User: The target is the small subunit of a monooxygenase from Pseudomonadota.

Target sequence: MSLNTDSNFFTPGKRYFRTFSPGDDFYEALIEMHRDLTAEQSAMVNARLILLLANHIGDISVLREAMKIARDGA

Starting minibinder: SNEEEAEEIAAALGRRQARILKGANPTQFLLFLGYLEQKFRQFKQEVDSDEQAKAIIRAIQRTARELIKKYAPKEKREEFLRILDKIAEKFLN

Here is the predicted structure of the unmutated complex.
Amino acid sequence: MSLNTDSNFFTPGKRYFRTFSPGDDFYEALIEMHRDLTAEQSAMVNARLILLLANHIGDISVLREAMKIARDGA
Amino acid sequence: SNEEEAEEIAAALGRRQARILKGANPTQFLLFLGYLEQKFRQFKQEVDSDEQAKAIIRAIQRTARELIKKYAPKEKREEFLRILDKIAEKFLN
């Protein structure tokens, strides 16, 4: 299975105004998660979140593809 | 018009982000910049007109510059503005 880089966010029953989507809600929550954290705390929370999400995705070939893309864009 | 629609979209995004970015630390601003890159990619892929997509991206870039100038830590502002402009350039050229 290959990585889906298109919009894939989903929230059943919620309607979004025009150019907004569940993905916008996710990014806002992600940004807010870091409020009042030190840089070290932020790195730790991000690491934990990545592992939680990776476990939910499950497919290691998809995860490796995502890692490659993330590293190449740095 | 394309410009009016672009400004409305940018204003809506700006109002939502202003609440989150007030008092934000540098990590939150880096995540904001990553979010904008994804939005710009989405607009280029999903908006029918390339001209309209670019108008939206330019309007958001202007709004984001204002948010960075207003809320980003003083010592990081020029770095974040440079990153923002580099991101936007990928989709405007």
């Amino acid at each position: 299975m290959s990585l889906n880089t298109d919009s894939n966010f989903f929230t059943p029953g919620k309607r979004y105004f025009r150019t907004f989507s569940p993905g916008d809600d996710f990014y806002e929550a992600l940004i807010e998660m870091h409020r009042d954290l030190t840089a070290e705390q932020s790195a730790m929370v991000n690491a934990r979140l990545i592992l939680l999400l990776a476990n939910h995705i499950g497919d290691i070939s998809v995860l490796r593809e995502a890692m490659k893309i993330a590293r190449d864009g740095a | 018009s394309n410009e009016e629609e672009a400004e409305e979209i940018a204003a809506a995004l700006g109002r939502r982000q202003a609440r989150i970015l007030k008092g934000a630390n540098p990590t939150q601003f880096l995540l904001f910049l990553g979010y904008l890159e994804q939005k710009f990619r989405q607009f280029k892929q999903e908006v029918d007109s390339d001209e309209q997509a670019k108008a939206i991206i330019r309007a958001i870039q202007r709004t984001a510059r204002e948010l960075i100038k207003k809320y980003a830590p003083k010592e990081k502002r020029e770095e974040f503005l440079r990153i923002l402009d580099k991101i936007a350039e990928k989709f405007l050229n």

Expert: All structures and outcomes here are computational predictions about the interface, not measurements.

User: Binder Glu5 forms a salt bridge with target Arg18, while binder Arg16 rests against target Phe20 and pairs with Asp25 and Glu28. Does arginine in place of Glu5, with lysine in place of Arg16, make the binder stick better?

Expert: No, predicted binding stays roughly where it was. Arg5 faces a like charge, and Lys16 keeps only the bridge to target Glu28, suggesting the lost contacts matter little here.

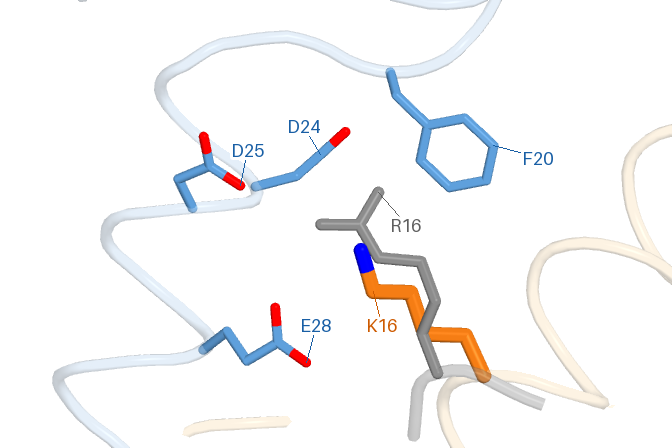
Lysine (orange) in place of Arg16 (gray), with target Phe20, Asp25 and Glu28 (blue). Each close-up shows one of several predicted models, with close polar atoms joined by dashes; only those that persist from model to model count as bonds in the text.

User: Binder Gln38 lies against target Tyr27. Does a variant with methionine in its place bind less well?

Expert: No, it is predicted to bind just as well. Methionine touches the same ring, apparently doing the same job.

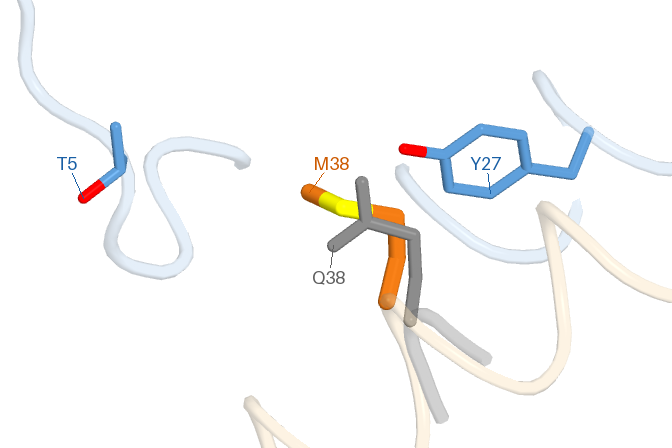
Methionine in place of Gln38, with target Thr5 and Tyr27.

User: Binder Glu46 grazes target Ser7. With aspartate in its place, and lysine again in place of Arg16, is the complex more or less stable?

Expert: About equally stable, as modelled. Asp46 makes no lasting contact, so it seems peripheral, and Lys16 again retains the bridge to target Glu28.

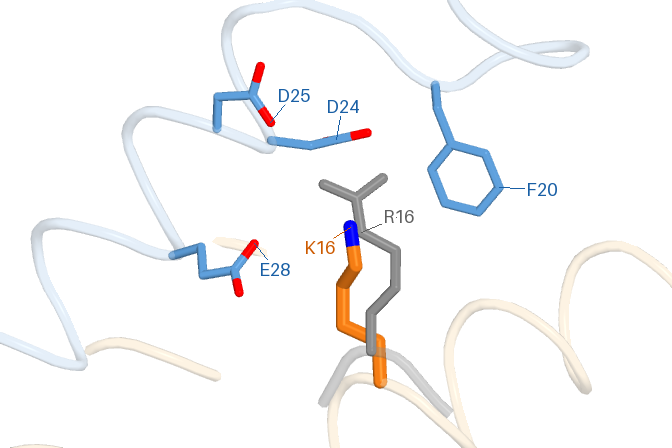
Lysine in place of Arg16, with target Phe20, Asp25 and Glu28.

User: Binder Lys39 pairs with target Asp24 and hydrogen-bonds to the backbone of target Thr19. Does histidine in its place enhance binding?

Expert: No, predicted binding is essentially unaltered. Histidine only brushes Asp24, but the binder shifts and its Gln17 reaches target Tyr27, which may compensate.

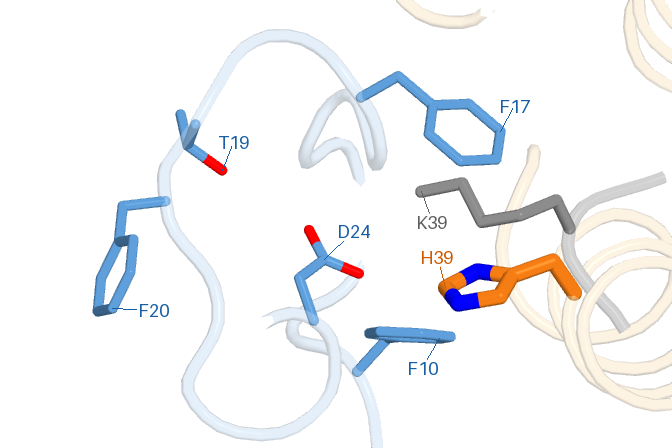
Histidine in place of Lys39, with target Thr19 and Asp24.

User: How does asparagine in place of Glu5, the partner of target Arg18, alter recognition?

Expert: Predicted recognition is about the same. Asparagine hardly reaches Arg18, so that salt bridge again looks dispensable. The starting design remains the parent sequence.

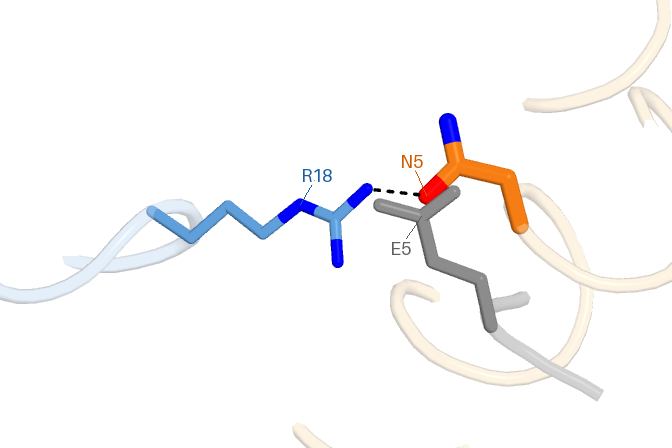
Asparagine in place of Glu5, with target Arg18.

User: Binder loop residue Asn25 hydrogen-bonds to the target backbone at His34 and Leu37. Does glutamate in its place, with asparagine in place of Arg16, make the binder stick better?

Expert: No, predicted binding is worse, and the binder cannot be placed reliably. Glutamate's side chain cannot donate hydrogen bonds and asparagine cannot form salt bridges, so either replacement could be responsible.

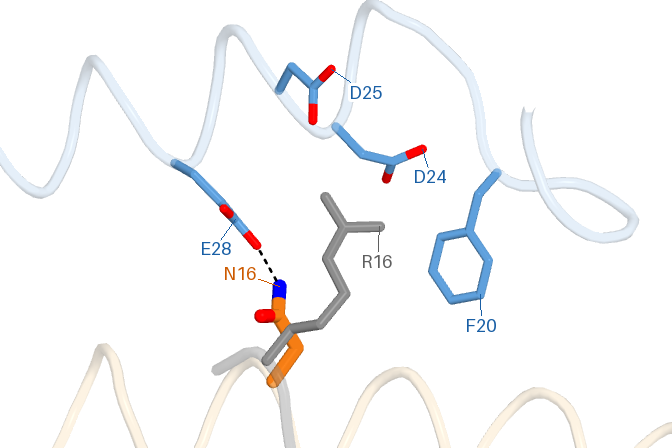
Asparagine in place of Arg16, with target Phe20, Asp25 and Glu28.

User: Ile20, in the binder's first helix, sits against target Glu28 and Ile31, with a backbone hydrogen bond to Arg35. Does a variant with leucine in its place bind less well?

Expert: No, it is predicted to bind better, and becomes the parent sequence. Leucine keeps those contacts while the binder shifts, gaining hydrogen bonds from Gln17 to target Tyr27 and from Asn25 to target Ser42 but losing others. Leucine's different branching may let the helix settle more comfortably.

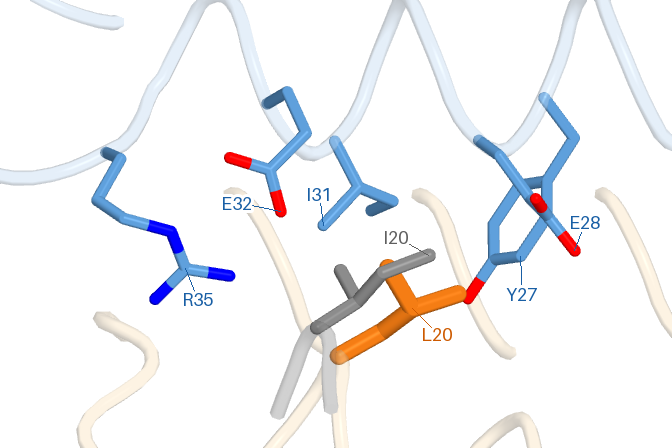
Leucine in place of Ile20, with target Glu28, Ile31 and Arg35.

User: Binder Arg19 skims target Glu28 and Arg35, and binder Leu31 nestles among target Leu30, Ile31 and His34. With histidine in place of Arg19 and alanine in place of Leu31, is the complex more or less stable?

Expert: Less stable, the prediction says, with no dependable binding arrangement. Alanine is probably too small to cover that largely hydrophobic patch, though the histidine may contribute.

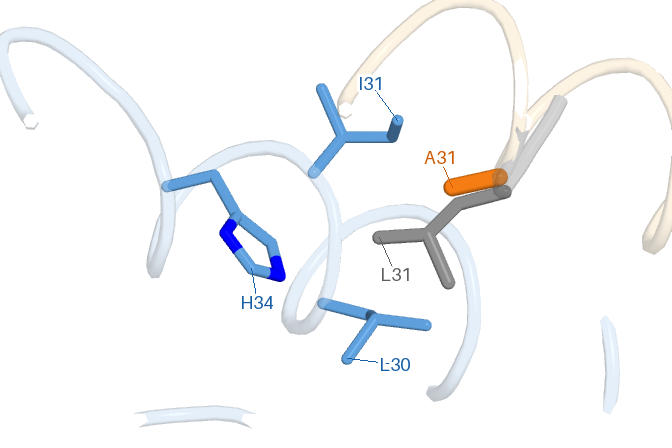
Alanine in place of Leu31, with target Leu30, Ile31 and His34.

User: Thr27, in the binder's second helix, touches target Ser42. Does valine in its place enhance binding?

Expert: Yes, it enhances predicted binding and is carried forward. Valine touches target Ala39 as well as Ser42. Exchanging a hydroxyl for a methyl preserves the shape and probably suits the nonpolar alanine better.

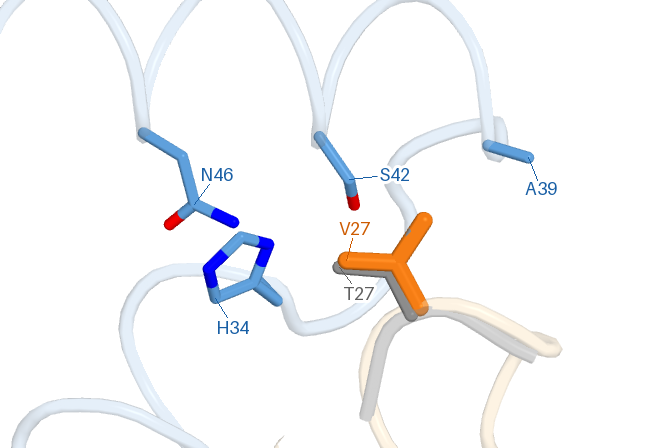
Valine in place of Thr27, with target Ala39 and Ser42.

User: Binder Gln17 leans on target Tyr27 and hydrogen-bonds to it, while binder Lys74 has no regular partner. How do leucine in place of Gln17 and glutamate in place of Lys74 alter recognition?

Expert: Predicted recognition worsens. Leucine still touches Tyr27 but cannot bond to its hydroxyl. That seems the likelier cause, since Glu74 also stays out of contact, but neither replacement is tested alone.

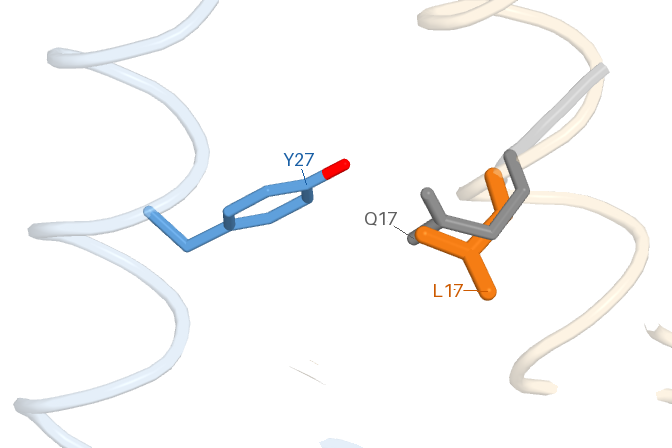
Leucine in place of Gln17, with target Tyr27.

User: Binder Gln28 contacts target Ile31 and His34, hydrogen-bonding to the former's backbone. Does valine in its place, with asparagine in place of Gln17, make the binder stick better?

Expert: Yes, predicted binding improves, and both join the parent sequence. Val28 keeps the packing without the hydrogen bond, Asn17 keeps both interactions with target Tyr27, and binder Arg19 gains salt bridges to target Glu28 and Glu32. Shorter side chains may allow a closer fit, though the credit cannot be divided.

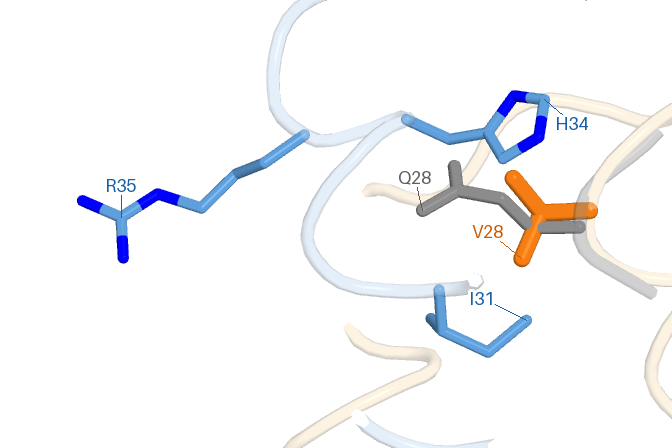
Valine in place of Gln28, with target Ile31 and His34.

User: Binder Tyr35 lies against target Asp24 and Tyr27, hydrogen-bonding to the aspartate. Does a variant with lysine in its place, and aspartate in place of Asn17, bind less well?

Expert: No, it is predicted to bind better, and both are kept. Lys35 preserves the packing and forms a salt bridge with target Asp24, as binder Arg16 now does too. Asp17 still hydrogen-bonds to target Tyr27, and binder Leu13 meets target Thr19 and Phe20. Better charge pairing plausibly helps, although either replacement could contribute.

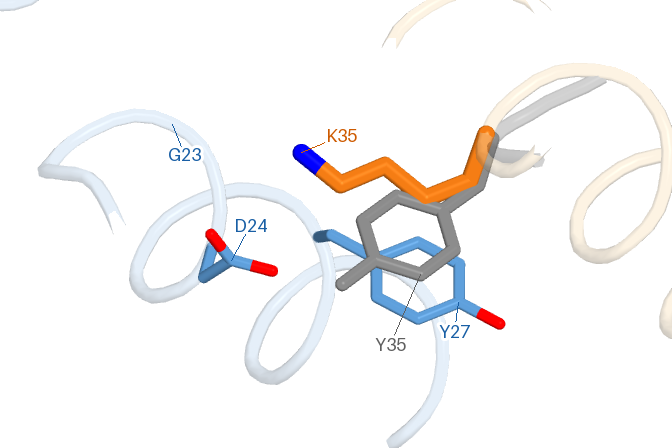
Lysine in place of Tyr35, with target Asp24 and Tyr27.

User: With glutamate in place of that Lys35, and histidine in place of Leu31 on the hydrophobic patch, is the complex more or less stable?

Expert: Less stable, as modelled. His31 keeps the packing and adds hydrogen bonds to target His34 and Asn46, but Glu35 puts a negative charge beside target Asp24. Repulsion is a likely cost, and burying a polar histidine may be another.

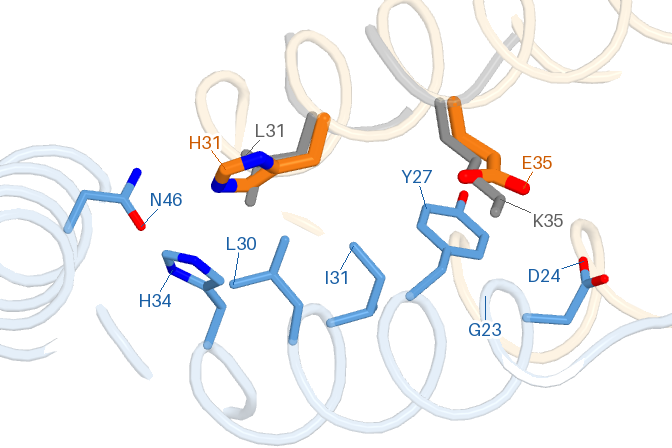
Histidine in place of Leu31 and glutamate in place of Lys35, with target Asp24, His34 and Asn46.

User: Binder Arg16 now spans target Phe20, Asp24, Tyr27 and Glu28, beside binder Asp17's bond to that tyrosine. Do lysine in place of Arg16 and tryptophan in place of Asp17 enhance binding?

Expert: No, they greatly reduce predicted binding. Lys16 touches only Phe20, losing both salt bridges, and Trp17 meets Tyr27 without a hydrogen bond. Lysine's tolerance in earlier variants casts suspicion on the bulky tryptophan, but arginine may matter more in this parent sequence.

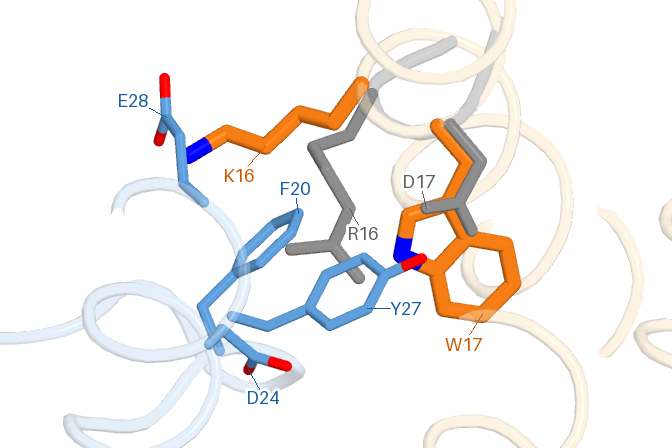
Lysine in place of Arg16 and tryptophan in place of Asp17, with target Phe20, Asp24, Tyr27 and Glu28.

User: Binder Lys22 brushes target Arg35, and binder Lys39 still engages target Thr19 and Asp24. How do glutamate in place of Lys22 and methionine in place of Lys39 alter recognition?

Expert: Predicted recognition worsens. Neither new residue holds a contact, binder Leu13 leaves target Thr19 and Phe20, and binder Arg16 loses its bridge to target Glu28. Since histidine is tolerated at 39, these wider losses or the more negative overall charge may matter more than Lys39's own bonds.

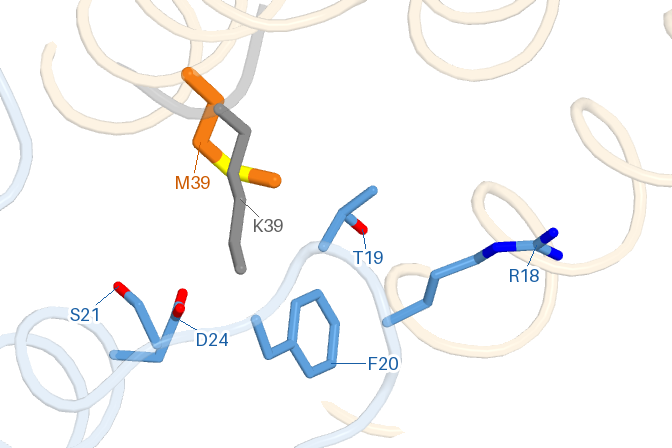
Methionine in place of Lys39, with target Thr19 and Asp24.

User: Does valine in place of Leu31, which touches target Leu30, Ile31 and His34, make the binder stick better?

Expert: No, predicted binding stays roughly level, so leucine remains. Valine trades target His34 for Tyr27 and keeps the other two, apparently covering enough of the patch.

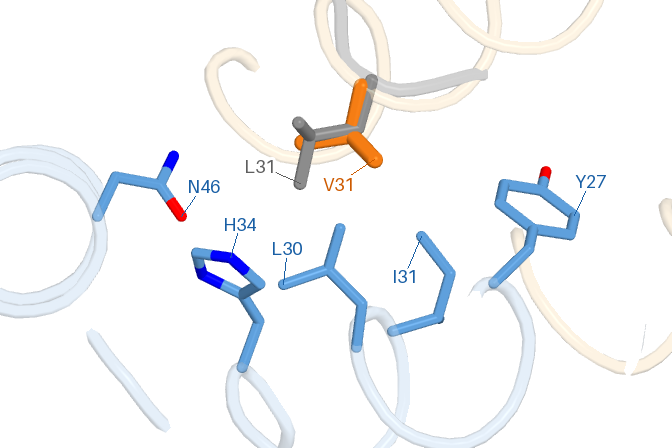
Valine in place of Leu31, with target Tyr27, Leu30, Ile31 and His34.

User: Which design is best overall, and what does this target want?

Expert: The best carries Asp17, Leu20, Val27, Val28 and Lys35, and is predicted to bind far better than the start.

Its sequence: SNEEEAEEIAAALGRRDARLLKGANPVVFLLFLGKLEQKFRQFKQEVDSDEQAKAIIRAIQRTARELIKKYAPKEKREEFLRILDKIAEKFLN

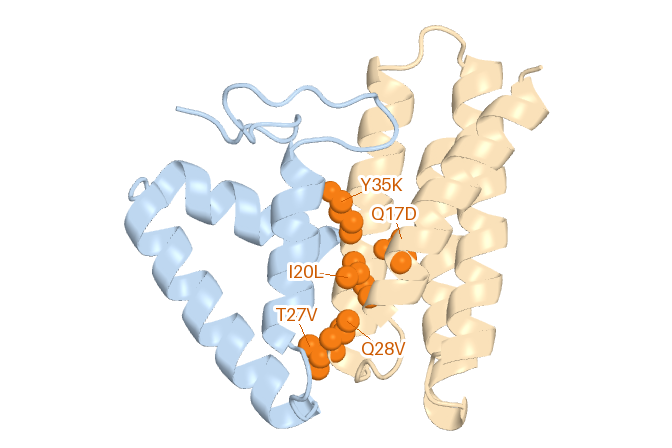
The final complex, with the target pale blue, the binder pale orange and the changed side chains as orange spheres.

The predictions favor aliphatic side chains at binder positions 20, 28 and 31, gathered around target Ile31, and valine at 27 against target Ala39 and Ser42. They favor positive residues facing target Asp24 and Glu28, supplied by binder Arg16, Arg19, Lys35 and Lys39. The best design also has a compact hydrogen-bonding partner for target Tyr27 at position 17, and keeps Asn25 bonded to target Leu37 and Ser42.

The replacements at binder positions 5, 38 and 46 make little predicted difference. The warnings all come from paired replacements and are less certain: avoid negative charge at 35 or 25, alanine at 31, leucine or tryptophan at 17, and removing both lysines at 22 and 39.